# Binder design against an ArsR/SmtB family transcription factor

The target was a metalloregulator ArsR/SmtB family transcription factor, possibly a single domain of it.

Target sequence: MAAKQKSFNMERFFQALGDNTRLRLLNLMGDQELCVCYFVEILGQSQPKISRHLAYLRNAGIVTARRDGKWMHYRIVMPPNEGAAQVLQQMLQWFKEEKTMQADRAKLTKACCMPEKFGTLQGVPLPTPVNSFPILASR

Starting minibinder: GLYDEVEEMYREIVEENIDEMGESNLYMLLPNEGLDFLRENGIDFDDFDELDEAFDRLEDMMLRVIREVAERRARQ

A model of the two together, with the target as the first chain:
Amino acid sequence: MAAKQKSFNMERFFQALGDNTRLRLLNLMGDQELCVCYFVEILGQSQPKISRHLAYLRNAGIVTARRDGKWMHYRIVMPPNEGAAQVLQQMLQWFKEEKTMQADRAKLTKACCMPEKFGTLQGVPLPTPVNSFPILASR
Amino acid sequence: GLYDEVEEMYREIVEENIDEMGESNLYMLLPNEGLDFLRENGIDFDDFDELDEAFDRLEDMMLRVIREVAERRARQ
């Protein structure tokens, strides 16, 4: 029996969003691709724990990984379901008004501007802009 | 079974990459490789409990393999 392209799994999508650490990861990514080193530094969690959360997001189709030499980068990707993409986009807009999410992004800005103050971030590639929601922008 | 094959794959990846990537970057690579291997071999993680169980096994395996290769190389 040949595997077929599967329909979007709504339950998996919402289960992936149902965790505070995963929401913080999504807030940090936003519309940029980010080396995993930033997640570890800003959230203060171990790399295996960060990896587990990112795997759940990846399995739900919310993020994708890219290897660049010794660095692993992550970014939000548009889910293949238009409704899920709209939910995700609105969630990220909502986070702009939340104190904890604002504090995390402030730490990211500081880490990008002063990497020498964060010993684990020396030589780490800077975040790069991405357009995770091109189809929604045309609406 | 499939997890024995994942362990062989993990060992090969770690042996080839530990000098370039180091342990910390390998922690970020291996879970994706393990989950992708399982999916390519017909495992579907529609059930949240199945994903958690698989990840627990992959995490334990990853940490063990990295430790074993690192320790062997430190003795060399």
């Amino acid at each position: 029996m040949a595997a077929k392209q599967k329909s979007f799994n709504m339950e998996r999508f919402f289960q992936a969003l149902g965790d505070n650490t995963r929401l913080r990861l999504l807030n940090l990514m936003g519309d940029q691709e980010l080396c995993v080193c930033y997640f570890v530094e800003i959230l203060g969690q171990s790399q295996p724990k960060i990896s587990r959360h990112l795997a759940y997001l990846r399995n739900a189709g919310i993020v994708t990984a890219r290897r660049d030499g010794k660095w692993m980068h992550y970014r939000i990707v548009m889910p293949p379901n238009e409704g899920a993409a709209q939910v995700l986009q609105q969630m990220l807009q909502w986070f702009k008004e939340e104190k904890t999410m604002q504090a995390d992004r402030a730490k990211l800005t500081k880490a990008c501007c002063m990497p020498e103050k964060f010993g684990t971030l020396q030589g780490v590639p800077l975040p790069t802009p991405v357009n995770s929601f091109p189809i929604l922008a045309s609406r | 079974g499939l997890y024995d094959e994942v362990e062989e794959m993990y060992r090969e990846i770690v042996e080839e990459n530990i000098d370039e990537m180091g342990e910390s970057n390998l922690y970020m690579l291996l879970p994706n490789e393990g989950l992708d291997f399982l999916r390519e071999n017909g495992i579907d993680f529609d059930d949240f409990d199945e994903l958690d169980e698989a990840f627990d096994r992959l995490e334990d395996m990853m940490l063990r393999v990295i430790r074993e290769v690192a320790e062997r190389r430190a003795r060399q």

Every structure and outcome here was computed, so each ranking reflects a prediction rather than an experiment.

## Glu20Tyr/Phe55Asp

Glu20Tyr/Phe55Asp ranked far lower than the starting design, which remained the reference. In binder helix 1, Tyr20 exchanged a salt bridge to target Arg67 for packing against target Gly69 and Lys70. In helix 3, Phe55 had covered target Ser51, Arg52 and Ala55, whereas Asp55 reached only Arg52. It formed a salt bridge there, but that may have been poor compensation for the ring.

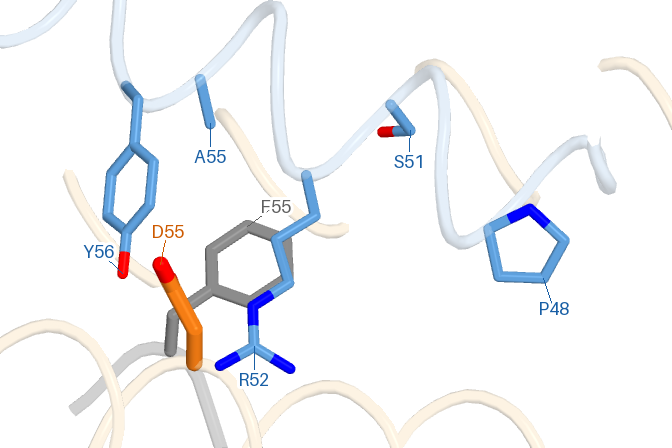
Phe55Asp, with the old side chain gray, the new one orange, and target Ser51, Arg52 and Ala55 among the residues in blue. In every panel, a dashed line is a polar contact in that particular model; only those that persist from model to model count as bonds in the text.

## Glu20Lys/Asn25Lys/Glu59Asp

The predicted effect of Glu20Lys/Asn25Lys/Glu59Asp was strongly negative. Lys20 lost the bridge to target Arg67. Lys25, in helix 2, lay against target Lys70 and Trp71 but lacked the asparagine's hydrogen bond to the Lys70 backbone. Asp59, in helix 3, still paired with target Arg52. Adding positive charge near an already basic patch was a plausible cause.

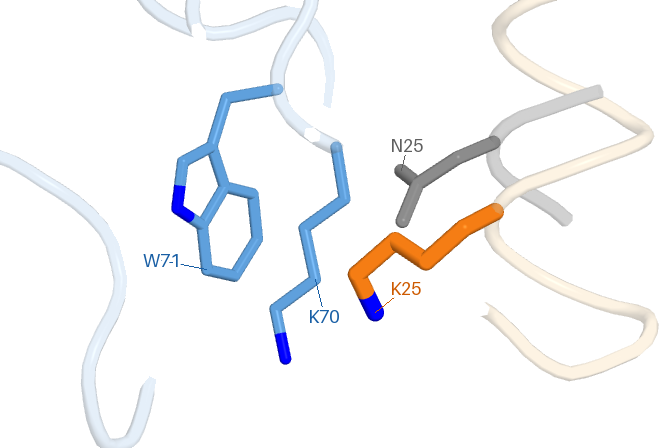
Asn25Lys beside target Lys70 and Trp71.

## Tyr27Asp/Asp52Met/Phe55Ile

Tyr27Asp/Asp52Met/Phe55Ile also ranked much lower. In helix 2, Asp27 traded packing on target Gln47 for a hydrogen bond to it, and the backbone bond to target Ser51 disappeared. In helix 3, Met52 gave up a salt bridge to target Arg52 and a hydrogen bond to target Tyr56, while Ile55 touched only Arg52. Removing both aromatic rings probably left this target helix poorly covered.

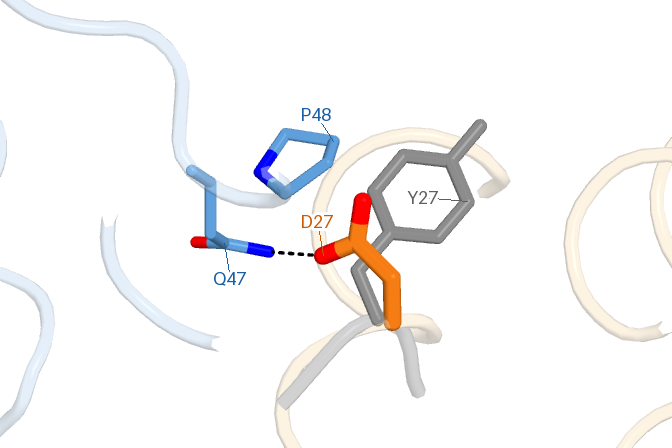
Tyr27Asp with target Gln47 and Pro48.

## Met28Ile/Asp52Gln/Leu63Ala

Met28Ile/Asp52Gln/Leu63Ala left the ranking essentially unchanged and was not kept. Met28, in helix 2, had sat among target Val36, Gln47, Ile50, Ser51 and Met72, and isoleucine retained all but Ile50. Gln52 only grazed target Arg52 and Tyr56, suggesting that the aspartate's bonds were dispensable here. Shortening Leu63 in helix 3 removed just a faint contact with target Pro48.

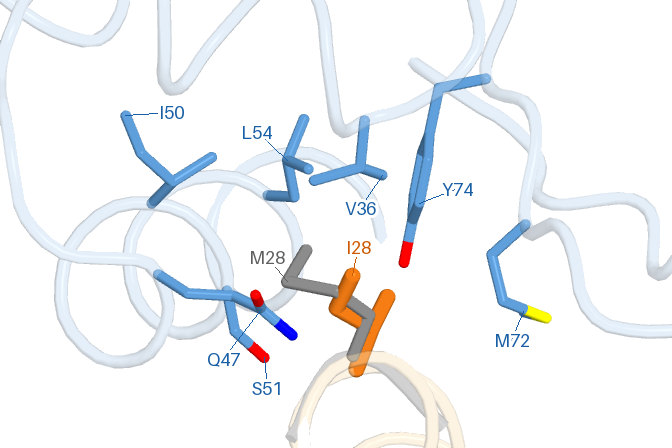
Met28Ile among target residues including Val36, Ile50 and Met72.

## Glu20Lys/Asp36Gln

With Glu20Lys/Asp36Gln, the design ranked far lower. Glu20 had paired with target Arg67, and Asp36, in helix 2, with target Arg58. The mutant could not be placed reliably on the target, so its contacts were unknown. Reversing one charge and neutralizing another likely worsened the match to this basic surface.

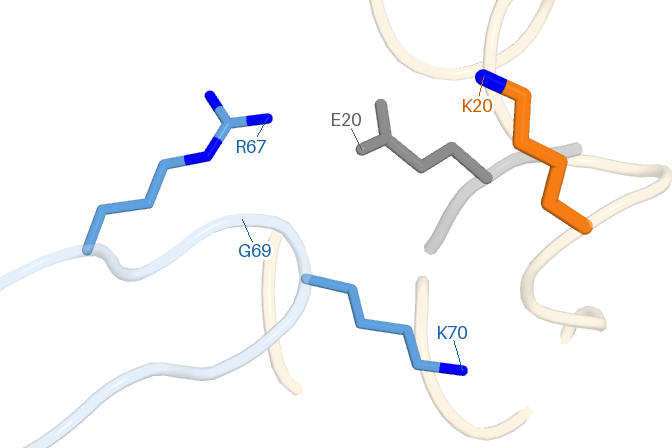
Glu20Lys near target Arg67, Gly69 and Lys70.

## Ser24Leu/Ala74Arg

Ser24Leu/Ala74Arg ranked higher and became the reference. Ser24, in helix 2, had merely brushed target Gln47; leucine packed against it and against target Val36, Cys37 and Val40. Binder Asn25 also gained a hydrogen bond to the target Met72 backbone, although the Glu20 salt bridge vanished. Position 74, in helix 3, had no lasting contact before or after, so covering the nonpolar patch was the likelier, though unisolated, explanation.

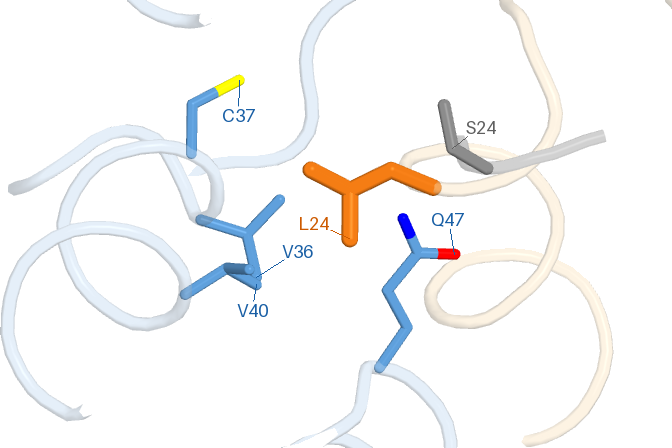
Ser24Leu with target Val36, Cys37, Val40 and Gln47.

## Phe45Leu/Asp52Asn

For Phe45Leu/Asp52Asn, the predicted effect was negative. In the loop between binder helices 2 and 3, residue 45 kept its backbone hydrogen bond to target Asn59 but lost the one to target Arg12, and neighboring Asp44 lost its Arg12 salt bridge. Asn52 still bonded to target Tyr56 but no longer paired with Arg52. Since Gln52 had been tolerated, lost charge at that position was not a sufficient explanation.

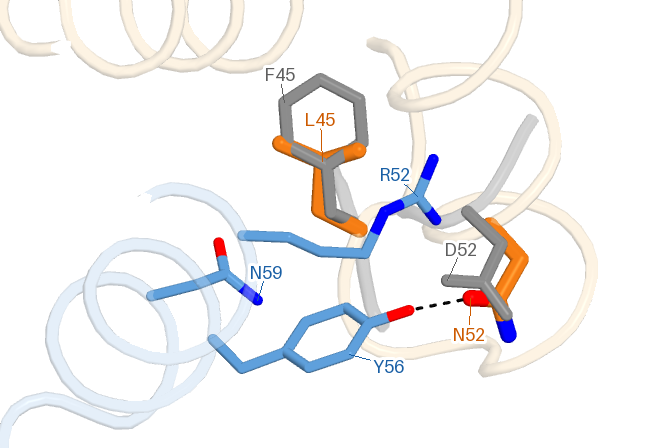
Asp52Asn and Phe45Leu with target Arg52, Tyr56 and Asn59.

## Asn17Phe/Asp44Leu

Asn17Phe/Asp44Leu fell far below the reference. In helix 1, Phe17 could not reproduce the hydrogen bond to target Arg67. In the loop, Leu44 abandoned the salt bridge to target Arg12 and only skimmed Lys6. Binder Met21 and Asn25 lost contacts too. Neither hydrophobic side chain found real packing to offset the polar interaction it removed.

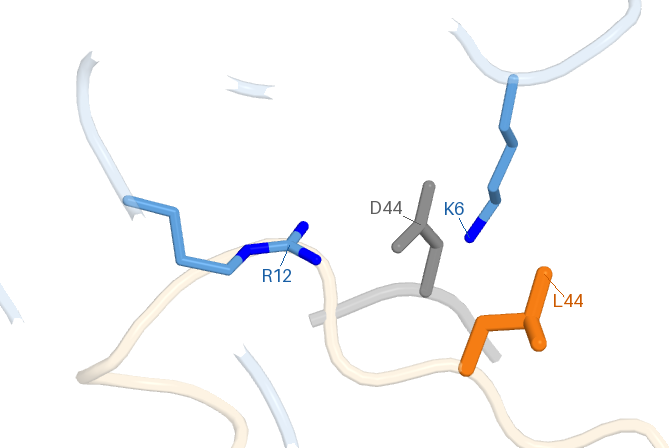
Asp44Leu near target Lys6 and Arg12.

## Asp46Asn/Leu51Met

The mutant Asp46Asn/Leu51Met ranked lower. Neutralizing loop residue 46 broke its salt bridge with target Arg12. In helix 3, Met51 kept the leucine's contacts with target Tyr56 and Asn59 and added Ala55. That extra reach may not have offset the missing charge pair and the reduced packing of binder Leu24 and Asn25.

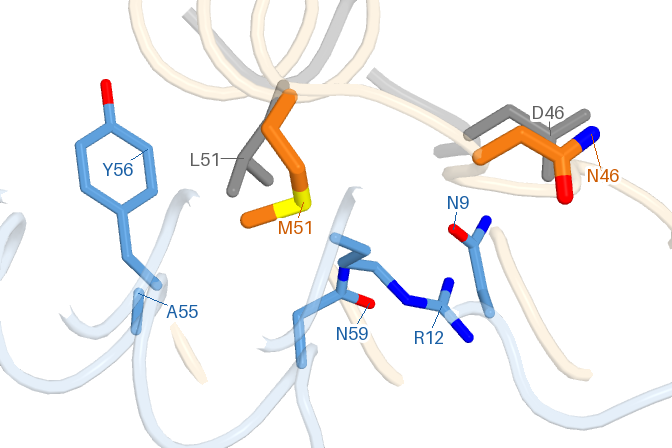
Leu51Met and Asp46Asn with target Arg12, Ala55, Tyr56 and Asn59.

## Glu23Val/Asn32Phe

Glu23Val/Asn32Phe had a large negative predicted effect. Both sites lay in helix 2. Val23 lost only a marginal contact with target Gln47. Asn32 had rested on target Arg58 and hydrogen-bonded to target Tyr74; phenylalanine touched both, plus Leu54 and Ala55, but could not form that bond. A small polar residue may have suited this site better despite packing less.

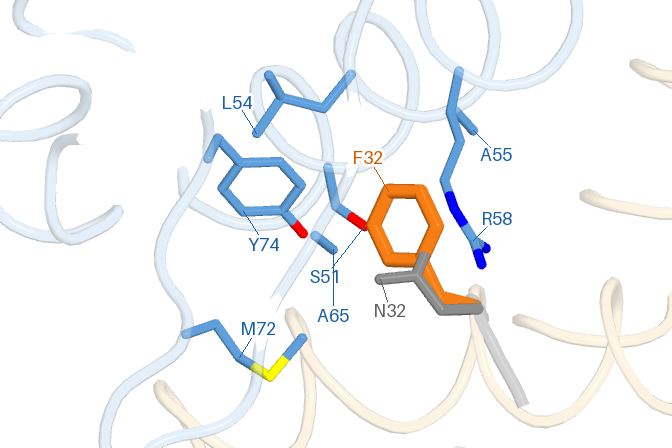
Asn32Phe among target Leu54, Ala55, Arg58 and Tyr74.

## Asn25His/Met28Ser/Phe48Glu

Asn25His/Met28Ser/Phe48Glu ranked below the reference. His25 added target Cys35 and kept the backbone bond to Lys70, though not to Met72. Ser28 retained only target Met72 from the methionine's pocket. In helix 3, Phe48 had covered target Gln15, Ala16, Arg22 and Tyr56, whereas glutamate hardly reached Gln15 and Tyr56. Lost nonpolar packing at either site could explain the decline.

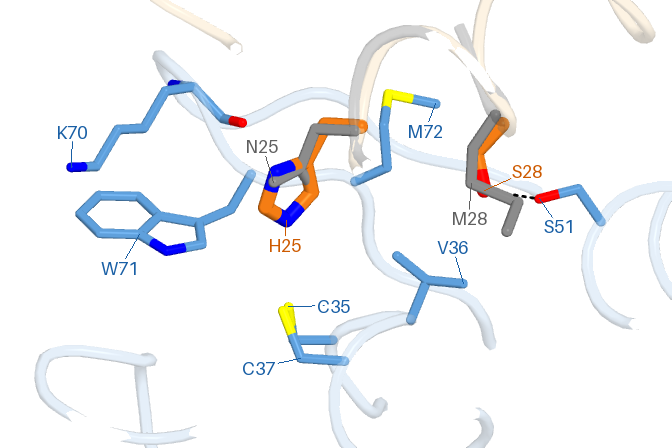
Met28Ser and Asn25His with target Cys35, Val36, Lys70 and Met72.

## Asn32Tyr/Glu59Gln

The ranking was much lower for Asn32Tyr/Glu59Gln. Tyr32 packed against target Arg58 and Ala65 but, despite its hydroxyl, made no hydrogen bond to Tyr74. Gln59 lost the salt bridge to target Arg52. Binder residues 25, 27 and 28 also shed contacts, hinting that a ring at position 32 disturbed the seating of helix 2.

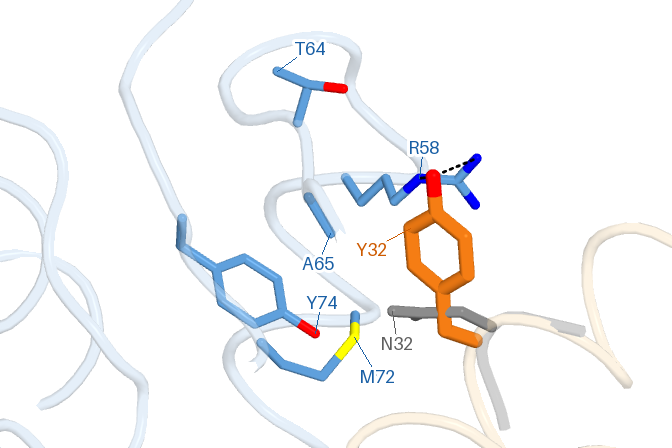
Asn32Tyr near target Arg58, Ala65 and Tyr74.

## Asn25His/Met28Phe/Glu71Arg

The predicted effect of Asn25His/Met28Phe/Glu71Arg was positive, and this mutant became the reference. Phe28 kept the methionine's partners and extended to target Val40, Gln47, Leu54 and Tyr74. His25 lay against target Lys70 and Trp71, keeping the backbone bond to Met72 but not to Lys70. Position 71, in helix 3, stayed clear of the target. His25 had also appeared in a lower-ranking mutant, so fuller occupation of the pocket by Phe28 was the most plausible contributor.

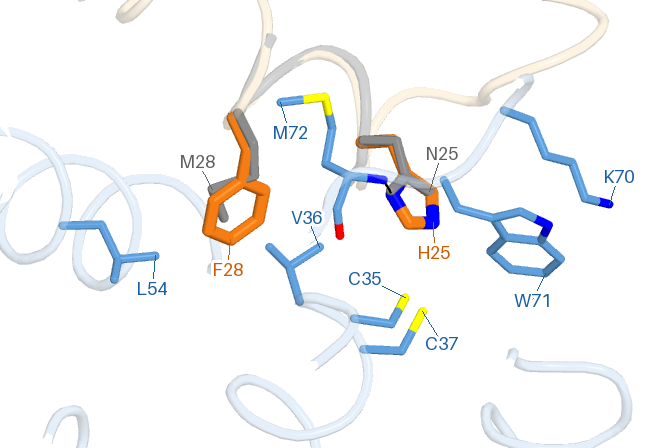
Met28Phe and Asn25His with target Val36, Leu54, Trp71 and Met72.

## Phe45Leu/Leu51Phe

Phe45Leu/Leu51Phe ranked higher, and both replacements were carried forward. The backbone of residue 45 now bonded to target Asn59 instead of Arg12. Phe51 added target Ala55 to the leucine's contacts with Tyr56 and Asn59. Methionine had reached the same residues in a lower-ranking mutant, so any advantage may have come from the flat, rigid ring. Leu45 had also occurred in a lower-ranking mutant, and its role remained uncertain.

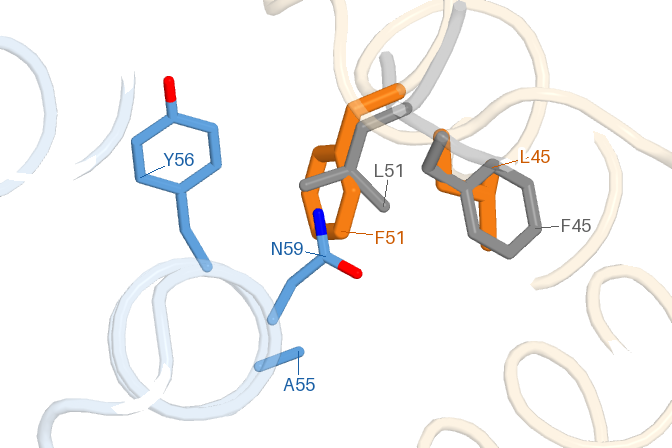
Leu51Phe and Phe45Leu with target Ala55, Tyr56 and Asn59.

## Phe28Met/Phe51Leu

The double reversion Phe28Met/Phe51Leu ranked far lower. Met28 touched only target Val36, Gln47 and Met72, and Leu51 withdrew from target Ala55. The Glu20 salt bridge, which had reappeared in the reference, was lost as well. This supported the value of the two rings together without separating their contributions.

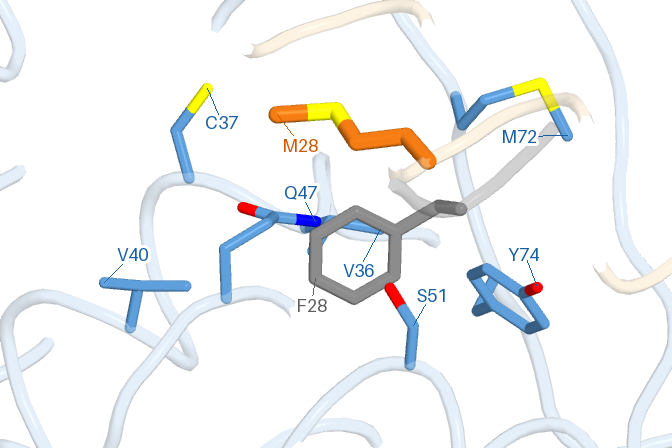
Phe28Met with target Val36, Val40, Met72 and Tyr74.

## Leu45Glu/Phe48Tyr

Leu45Glu/Phe48Tyr gave a negative predicted effect. Glu45 lost the backbone bond to target Asn59 and only brushed target Lys6 and Arg12, forming no salt bridge. Tyr48 packed on target Tyr56 just as phenylalanine had. Looser anchoring of the loop was one possible cause.

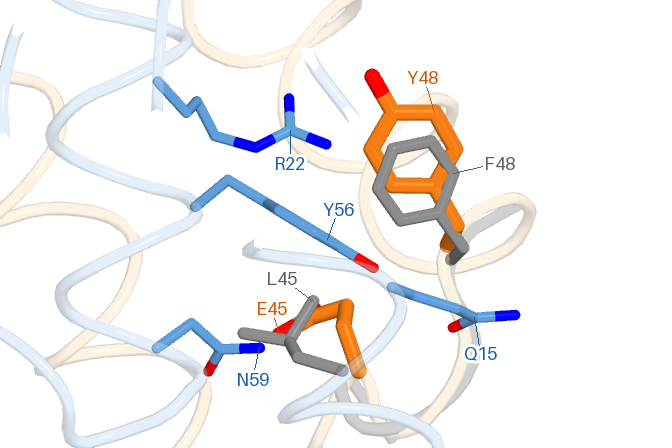
Phe48Tyr and Leu45Glu near target Gln15, Arg22, Tyr56 and Asn59.

## Leu35Met/Leu63Ile

Leu35Met/Leu63Ile ranked about level with the reference and was not adopted. Met35, in helix 2, lost a faint contact with target Ala55, while Ile63 grazed target Pro48 as leucine had. Both were conservative replacements at the edge of the interface.

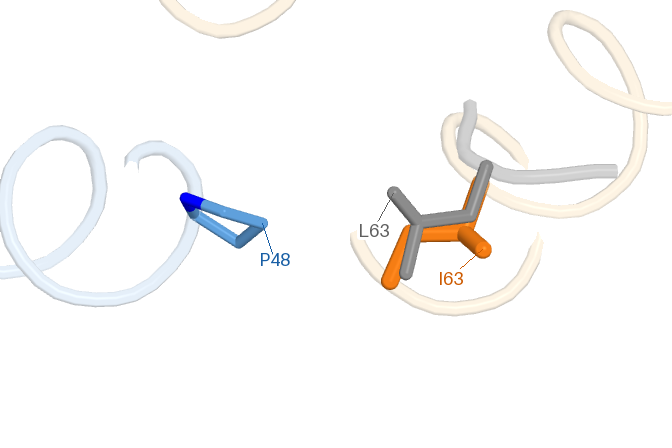
Leu63Ile beside target Pro48.

## The final design

The best design combined Ser24Leu/Asn25His/Met28Phe/Phe45Leu/Leu51Phe/Glu71Arg/Ala74Arg. It ranked far higher than the start, with a confidently predicted interface.

Final sequence: GLYDEVEEMYREIVEENIDEMGELHLYFLLPNEGLDFLRENGIDLDDFDEFDEAFDRLEDMMLRVIREVARRRRRQ

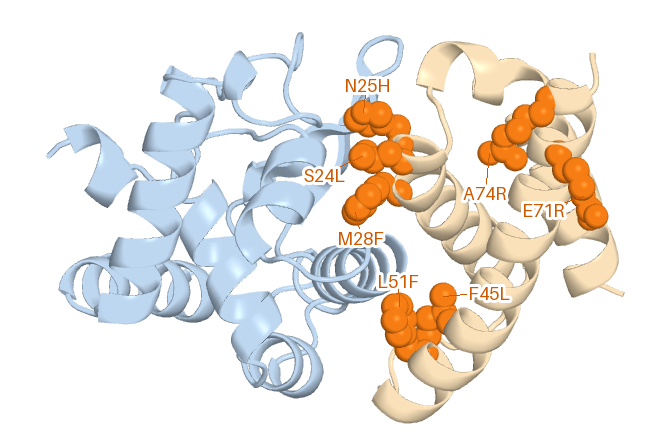
The final complex, with the target pale blue, the binder pale orange, and side chains that differ from the start as orange spheres.

## What the predictions favor

The predictions favored large hydrophobic side chains on binder helices 2 and 3. Phe28 filled the pocket lined by target Val36, Val40, Ile50, Leu54, Met72 and Tyr74. Binder Tyr27, Phe48, Phe51 and Phe55 covered the target helix from Gln47 to Asn59. Leu24 accompanied a gain, although its packing was not evident in the final model.

Around this core, the basic target favored acidic partners: binder Asp36 for target Arg58, Asp46 for Arg12, and Asp56 and Glu59 for Arg52. The bridges from binder Glu20, Asp44 and Asp52 appeared less essential. Hydrogen bonds ran from binder Asn17 to target Arg67, from His25 to the Met72 backbone, and from Asn32 to Tyr74.

The changes to avoid were lysine at binder position 20, aromatic rings at 17 or 32, serine at 28, and smaller side chains at 27 or 55. Because replacements always came in groups, these preferences remain inferences.